Target, a transthyretin-like family-containing protein from the parasitic roundworm Strongyloides (possibly one domain of it): MQSIGVRGILKCGNEPASNVHVKLIDEDRGPDSDDLLDSSYTDHDGKFQLSGHAYELTNIDVELHILHDCNNNGKTCQREWLIRIPEKYISQDREPKKFINLGTLNLEVELEQEDKECK
Starting antibody, VH then VL: VH: QVQLKESGPGLVAPSQSLSITCTVSGFSLTKYWINWVRQPPEKGLEWLGMIRASGSTAYNSALKSRLSITKDNSKSQVFLKMNSLQTDDTARYYCAMGHRTYPIVYWGQGTLVTVSA VL: NIMMTQSPSSLAVSAGEKVTMSCKSSQSLDLSPYIEIPLAWYQQKPGQSPKLLIYWASKRHSGVPDRFTGSGSGTDFTLTINSVQTEDLAVYYCHQSLLLSTFGGGTKLEIK

Predicted complex (target, then binder):
Amino acid sequence: MQSIGVRGILKCGNEPASNVHVKLIDEDRGPDSDDLLDSSYTDHDGKFQLSGHAYELTNIDVELHILHDCNNNGKTCQREWLIRIPEKYISQDREPKKFINLGTLNLEVELEQEDKECK
Amino acid sequence: QVQLKESGPGLVAPSQSLSITCTVSGFSLTKYWINWVRQPPEKGLEWLGMIRASGSTAYNSALKSRLSITKDNSKSQVFLKMNSLQTDDTARYYCAMGHRTYPIVYWGQGTLVTVSA
Amino acid sequence: NIMMTQSPSSLAVSAGEKVTMSCKSSQSLDLSPYIEIPLAWYQQKPGQSPKLLIYWASKRHSGVPDRFTGSGSGTDFTLTINSVQTEDLAVYYCHQSLLLSTFGGGTKLEIK
Repeated sequence: MQSIGVRGILKCGNEPASNVHVKLIDEDRGPDSDDLLDSSYTDHDGKFQLSGHAYELTNIDVELHILHDCNNNGKTCQREWLIRIPEKYISQDREPKKFINLGTLNLEVELEQEDKECK
Repeated sequence: QVQLKESGPGLVAPSQSLSITCTVSGFSLTKYWINWVRQPPEKGLEWLGMIRASGSTAYNSALKSRLSITKDNSKSQVFLKMNSLQTDDTARYYCAMGHRTYPIVYWGQGTLVTVSA
Repeated sequence: NIMMTQSPSSLAVSAGEKVTMSCKSSQSLDLSPYIEIPLAWYQQKPGQSPKLLIYWASKRHSGVPDRFTGSGSGTDFTLTINSVQTEDLAVYYCHQSLLLSTFGGGTKLEIK
């Protein structure tokens, strides 16, 4: 039994990034078998908190996906950040011991790894 | 088995344009990303830009005005175009496979491009 | 843009010796302490294309001998070869992909 808890604050420039879709994903080695661990939307202050667990013999491969429109200029495809959480922050219990605080992340930054998600 | 192969013109005159084709096999351009990197003779590696699975691109800021990267997913081909070549653009040009959270993993053999009158 | 500075530019050692080389970035590569650091090391042997050695600052790529070790965080990163072999003759490059990718200038390793 493995678990992870993650929290943070999103902003776009100087404004909170509210109503941003955040997902916690257990990325499996196969192309069709990623598991959704949790999903939420940021609140009015840009805050989010997610947690989940999985049953795997090996360490889970945790990704935080952030679907947003910060500086997206009205385009229909959304910007998607993908953040991988190091294995050492995964708890070996059903419940995480602590929520990992990512701090404040400013979605204005254009990361090399970001991409677009359509529909 | 992942393979990448660059095909380019070899020799280009100054002020002309460069076009290089990267032909790939063993993976899909709808899932993996292609980077372009060059290496002048006896010098280091310089990242030029990339095309993501979605087709979106990013470019080296110093070269952005001269670069264009496009692809044809169905032909498994990625295209690099570079305008206004000068002699200091002489280099071996590589295409290389990457992914969102992984670094560049598999590299082609590179193709030498010489810019000379 | 993030500048990557490698040192030394070259060195020569005897087989079996320990080698340490440095890579420094002009700004932190840690987006958060809880996020994988997008720092990689490449080996380029004479006449060959680069090969991936280390990714996420410290993770060995498949098939890389355990004598190669990556470490560091923030702006300071190190590649260590614990017991150099003759086939390790190469130029080693560090690479960041947090923002637009940049490579360091390289460290040339020669075997006496």

Residues are numbered sequentially along each chain. The antibody sits on a largely acidic face of the target. VH covers E112 to D115 and reaches E80 and L82, while VL covers R84, P86, Y89, I100 to L102 and L111. E112, E114 and D115 supply negative charge, R84 is a positive spot, and I83, L102 and L111 offer greasy surface.

Nothing here was measured: the structures are models, and the effect of each mutation is inferred from how a structure prediction model rates the interface. Each mutant is built on the working design, the best so far.

## VL I35M/S101D

I35, in CDR-L1, packs against the target's I83 and L102. S101, in CDR-L3, hydrogen-bonds E112 through both its backbone and its side chain. Tag the I35M/S101D mutant with one of: better, worse, tie.

Prediction: Worse, by a wide margin. M35 keeps I83 but loses L102, and D101 keeps only the backbone bond. Aspartate also puts a negative charge near E112, a likely source of repulsion, though the pair can't be separated. The working design stays as it was.

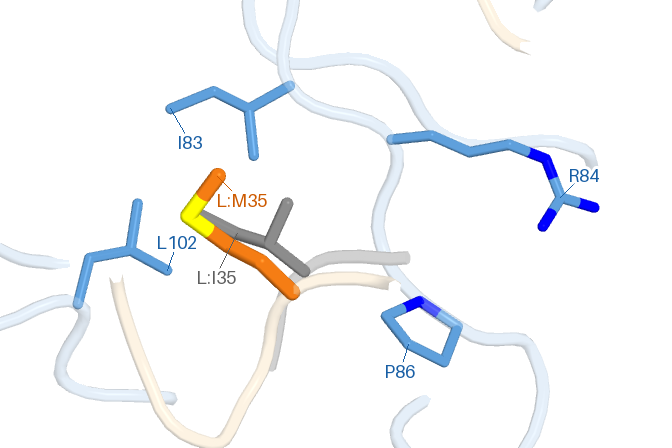
VL I35M near the target's I83, R84, P86 and L102, with the old side chain in gray, the new one in orange and target residues in blue. Only one of the repeated predictions is pictured each time, with dashes for its possible hydrogen bonds; the discussion ignores those that don't recur across predictions.

## VH R100Y

R100, in CDR-H3, forms a salt bridge with the target's E80, hydrogen-bonds the backbones of E80 and Q113, and packs on L82. Would the R100Y mutant outcompete the working design for the target?

Prediction: No, plausibly it would lose, and heavily. Y100 has no clearly modelled position. The likely reason is charge: tyrosine is neutral and cannot replace arginine's salt bridge to an acidic residue. R100 stays.

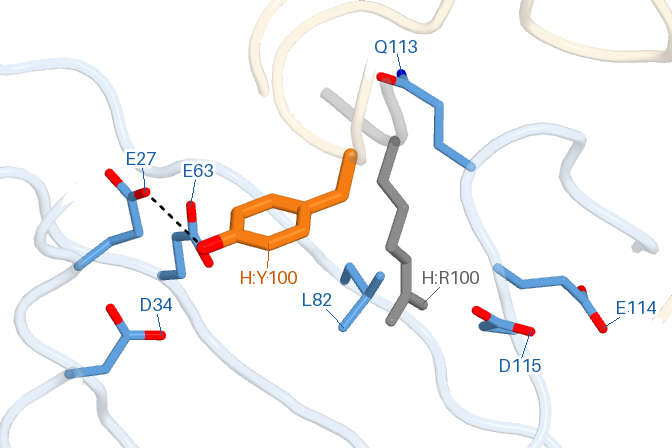
VH R100Y with the target's E27, D34, E63, L82, Q113, E114 and D115.

## VH S56R

S56, in CDR-H2, is a small residue that hydrogen-bonds the target's D115. Is the S56R mutant a weaker or stronger partner for the target?

Prediction: Weaker, it appears, and by a lot. Positive charge beside D115 sounds attractive, yet R56 can't be placed with confidence. Arginine is far larger than serine, so crowding is a reasonable guess. S56 stays.

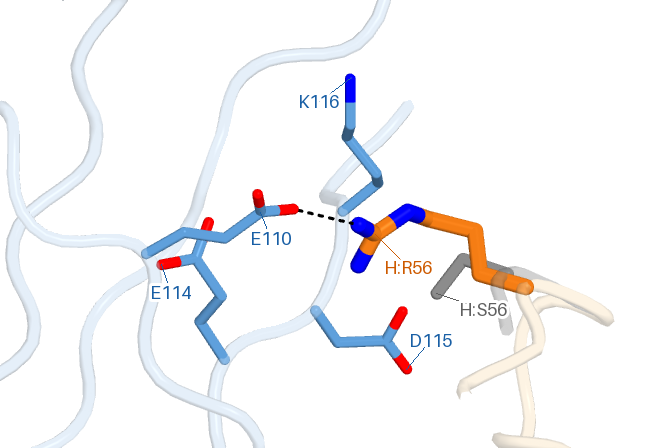
VH S56R with the target's E110, E114, D115 and K116.

## VH S54H

S54 is close by in CDR-H2, and its side chain also hydrogen-bonds the target's D115. Say what S54H does to the interaction with the target.

Prediction: It loosens the interaction. H54 still hydrogen-bonds D115, so the listed contacts don't explain the drop. Histidine's greater bulk may be a poorer fit. The working design keeps S54.

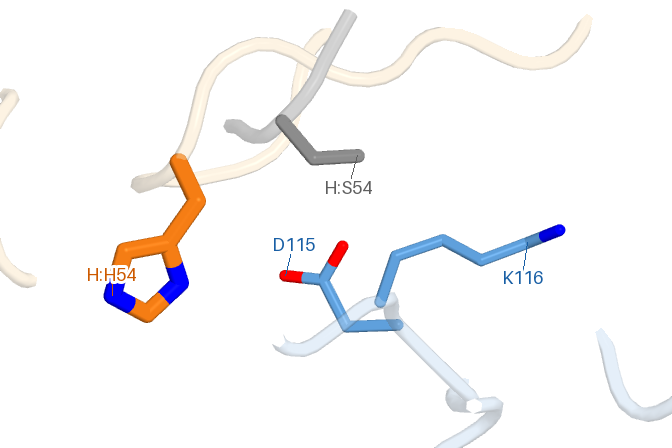
VH S54H with the target's D115 and K116.

## VL Y34L/S97P

Y34, in CDR-L1, packs on the target's Y89, I100 and N101. S97, in CDR-L3, only grazes E112. Is the Y34L/S97P mutant expected to keep, gain or lose binding to the target?

Prediction: Likely to lose binding, and much of it. Neither new residue has a clear position in the model. Leucine lacks tyrosine's broad aromatic ring, which may cost the packing around Y89, but the proline could share the blame. Neither mutation is carried forward.

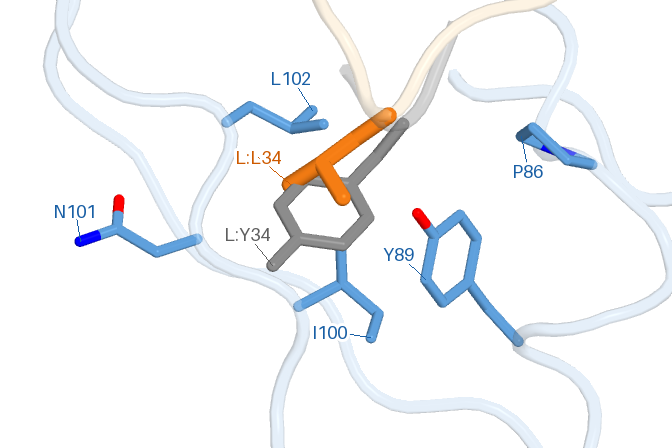
VL Y34L with the target's P86, Y89, I100, N101 and L102.

## VH W33G

W33, in CDR-H1, packs on the target's Q113 and D115. Glycine would remove the whole side chain. Tag the W33G mutant with one of: better, worse, tie.

Prediction: Better. G33 makes no lasting contact, and R100 loses its bonds to E80 and Q113. In exchange, VL S32 hydrogen-bonds the backbone of L102, and VL K59 forms a salt bridge with E87. Perhaps removing the bulky ring lets VL settle closer, though the contacts only partly explain the gain. W33G joins the working design.

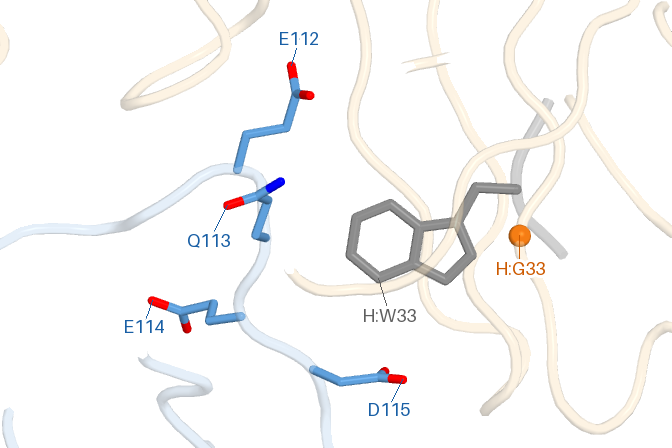
VH W33G with the target's E112, Q113, E114 and D115.

## VH Y102F/VL K59P

In the working design, Y102 of CDR-H3 hydrogen-bonds the target's R84, and K59 of CDR-L2 forms the salt bridge with E87. Would the Y102F/K59P mutant outcompete the working design for the target?

Prediction: No, plausibly it would lose. F102 merely brushes Q113, and P59 has no steady contact. Phenylalanine lacks the hydroxyl and proline lacks the charge, so both polar links vanish together, and their shares can't be told apart. Y102 and K59 remain.

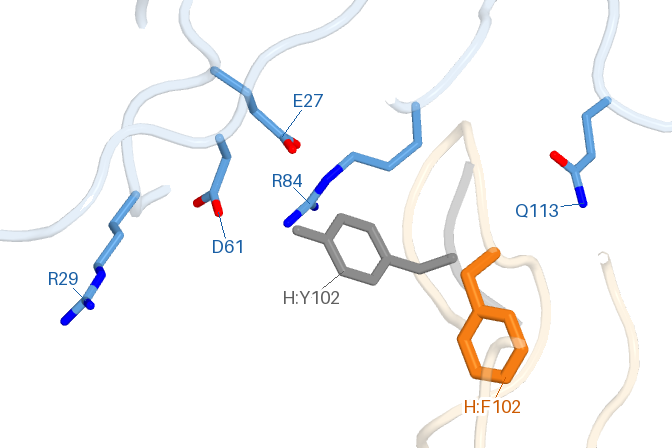
VH Y102F with the target's E27, R29, D61, R84 and Q113.

## VL W56D

W56, in CDR-L2, packs on the target's R84. Aspartate would trade a large aromatic surface for a negative charge. Is the W56D mutant a weaker or stronger partner for the target?

Prediction: Weaker, it appears. D56 does form a salt bridge with R84, and VH T101 and Y102 also gain contacts there. But K59 gives up its salt bridge with E87 and ends up near R84, positive beside positive, which may outweigh the gains. W56 stays.

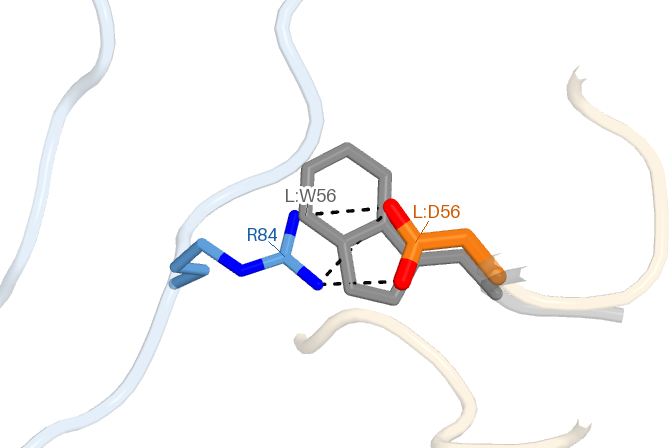
VL W56D with the target's R84.

## VH Y102N/VL I35N

Both positions have been altered before, in other ways. Y102 hydrogen-bonds the target's R84, and I35 packs on I83 and L102. Say what Y102N/I35N does to the interaction with the target.

Prediction: It loosens the interaction severely. Neither asparagine has a clear position. At I35, a polar side chain probably suits the greasy I83 and L102 poorly, but the two mutations can't be judged separately. The working design is unchanged.

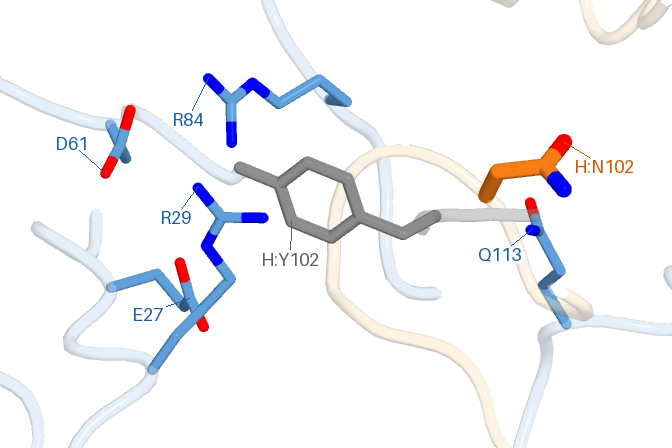
VH Y102N, laid onto the earlier design's pose, with the target's E27, R29, D61, R84 and Q113.

## VH R52K

R52, in CDR-H2, hydrogen-bonds the backbones of the target's E112 and E114 and packs on E114 and D115. Lysine keeps the positive charge. Is the R52K mutant expected to keep, gain or lose binding to the target?

Prediction: Likely to lose binding. K52 retains every listed contact, and VL Y34 even gains packing on L102, so the contacts don't account for the result. Charge alone, it seems, is not enough here. R52 stays.

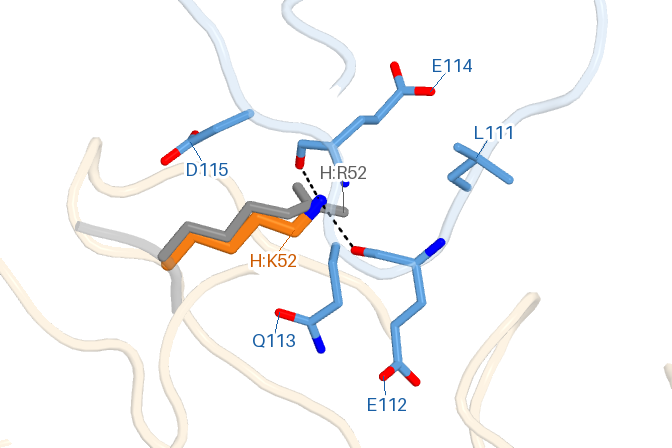
VH R52K with the target's L111, E112, Q113, E114 and D115.

## VH Y32H/H99Y

Y32, in CDR-H1, has no steady contact with the target. H99, in CDR-H3, just grazes E27. Tag the Y32H/H99Y mutant with one of: better, worse, tie.

Prediction: Better. H32 still touches nothing steadily, but Y99 packs on R29, and Y102 now packs on R84. Tyrosine's larger aromatic side chain probably offers R29 more surface, though Y32H may contribute too. Both mutations enter the working design.

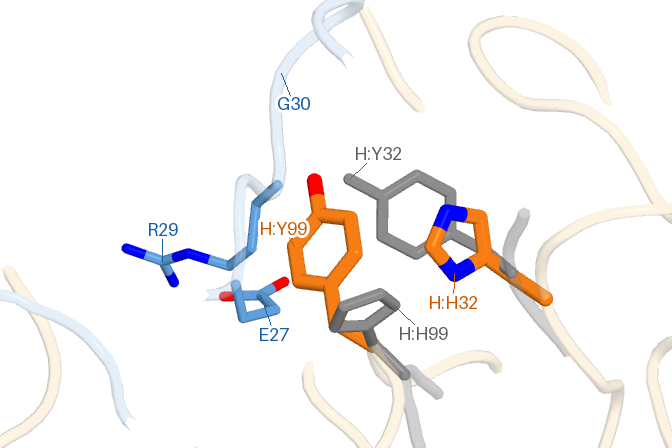
VH Y32H and H99Y with the target's E27, R29 and G30.

## VH Y99H/VL L99F

The two positions share a number but sit on different chains. VH Y99 packs on the target's R29, while VL L99, in CDR-L3, lightly touches V109, E110 and E112. Would the Y99H/L99F mutant outcompete the working design for the target?

Prediction: No, plausibly it would lose. H99 has no steady contact, and Y102 loses its packing on R84. F99 packs on E110, and VL P33 gains a backbone hydrogen bond to Y89, apparently too little to compensate. Losing tyrosine's surface at R29 may matter, but the mutations came together. Neither is kept.

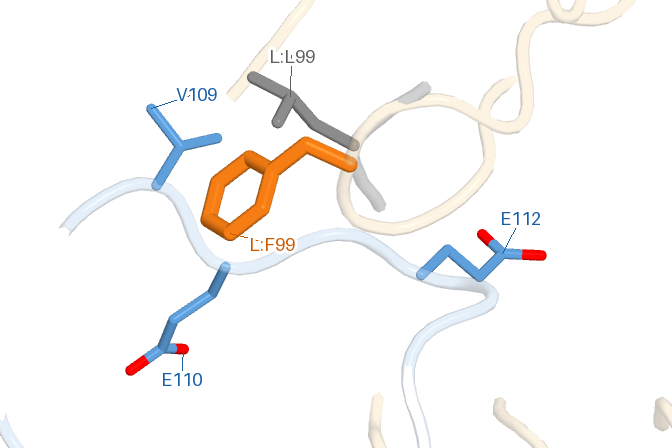
VL L99F with the target's V109, E110 and E112.

## VL Y34F/L100G

Y34 packs on the target's Y89, I100 and N101, and L100, in CDR-L3, skims E112. Is the Y34F/L100G mutant a weaker or stronger partner for the target?

Prediction: Weaker, it appears. F34 keeps all three packing partners, and G100 still skims E112. Elsewhere, S101 loses both hydrogen bonds to E112 and Y102 its packing on R84, while VH W47 and Y99 gain contacts with E112 and E27. The lost polar links to E112 may explain the drop, but not which mutation caused it. The working design stands.

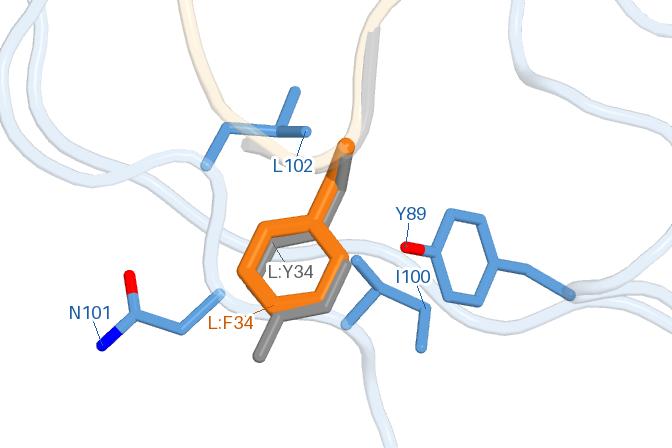
VL Y34F with the target's Y89, I100, N101 and L102.

## VH G33W/G98S

This mutant puts tryptophan back at position 33 and adds serine at 98, in CDR-H3. Neither glycine has a steady contact with the target. Say what G33W/G98S does to the interaction with the target.

Prediction: It tightens the interaction. W33 packs on L82, Q113, E114 and D115, more than it touched originally. Y99 and Y102 pick up E27, and T101 packs on I83. The large aromatic surface is a likely contributor, though S98 touches nothing and its share is unknown. Since W33G also helped earlier, this position evidently depends on its surroundings. Both mutations are carried forward.

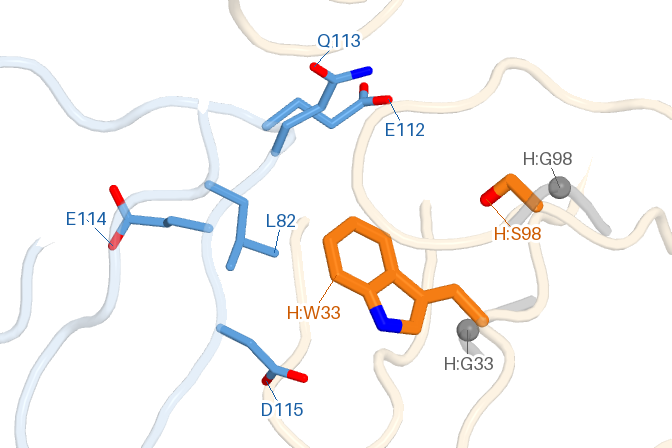
VH G33W and G98S with the target's L82, E112, Q113, E114 and D115.

## VH S54M/R100K

S54 now hydrogen-bonds the target's D115 through both backbone and side chain, and packs on K116. R100 forms salt bridges with D34 and E63 and packs on L82. Is the S54M/R100K mutant expected to keep, gain or lose binding to the target?

Prediction: Likely to lose binding. M54 keeps the backbone bond but not the side-chain one, and K100 keeps D34 but not E63. S56 and Y99 gain hydrogen bonds to D115 and E27, while T101 loses its packing on E63 and Y102 its bond to E27. The lost polar contacts plausibly outweigh the new ones, with no way to divide the blame. S54 and R100 stay.

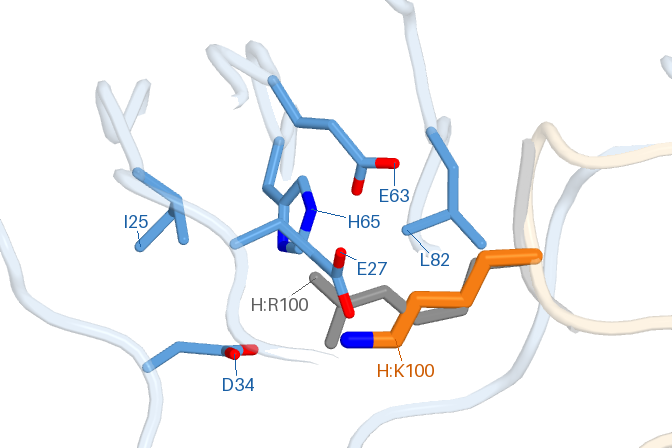
VH R100K with the target's I25, E27, D34, E63, H65 and L82.

## The design that stands

The best design is the G33W/G98S mutant. It differs from the start by Y32H, G98S and H99Y, all in VH, with W33 restored, and is predicted to be far better than the start.

Final antibody, VH then VL: VH: QVQLKESGPGLVAPSQSLSITCTVSGFSLTKHWINWVRQPPEKGLEWLGMIRASGSTAYNSALKSRLSITKDNSKSQVFLKMNSLQTDDTARYYCAMSYRTYPIVYWGQGTLVTVSA VL: NIMMTQSPSSLAVSAGEKVTMSCKSSQSLDLSPYIEIPLAWYQQKPGQSPKLLIYWASKRHSGVPDRFTGSGSGTDFTLTINSVQTEDLAVYYCHQSLLLSTFGGGTKLEIK

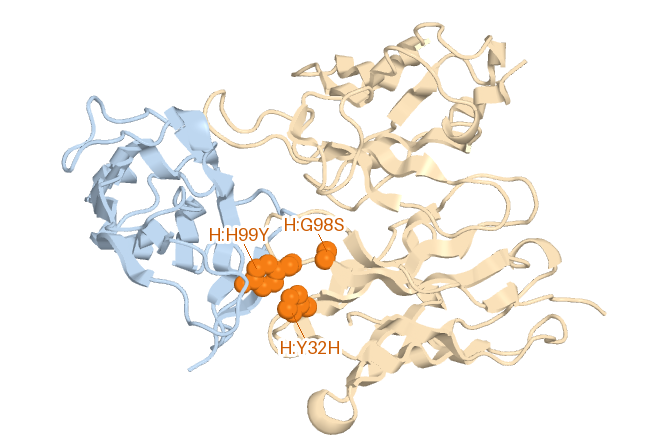
The whole final complex, with the target in pale blue, the antibody in pale orange and the side chains that differ from the start as orange spheres.

## What this target wants from a binder

The predictions favor arginine at VH 52 and 100, facing the acidic surface. Lysine at 52 fares worse even with its contacts intact. At 100, tyrosine fares far worse, and lysine does worse in a pair. Small, polar serines suit VH 54 and 56 beside D115: histidine at 54 and arginine at 56 both lose ground, as does methionine at 54 in a pair.

Aromatic residues suit several spots. Tryptophan at VL 56 is favored over aspartate against R84, despite the salt bridge aspartate makes. Tyrosine looks preferable at VL 34, VH 99 and VH 102, but those positions were only changed alongside others, so the case is softer. Tryptophan at VH 33 pays off in the final setting, not in every one.

VL 35 seems to want a greasy isoleucine against I83 and L102, and VL 101 a serine for E112, again judged only from paired mutations. The things to avoid are bulk beside D115, loss of positive charge at VH 100 and, more tentatively, added negative charge near E112.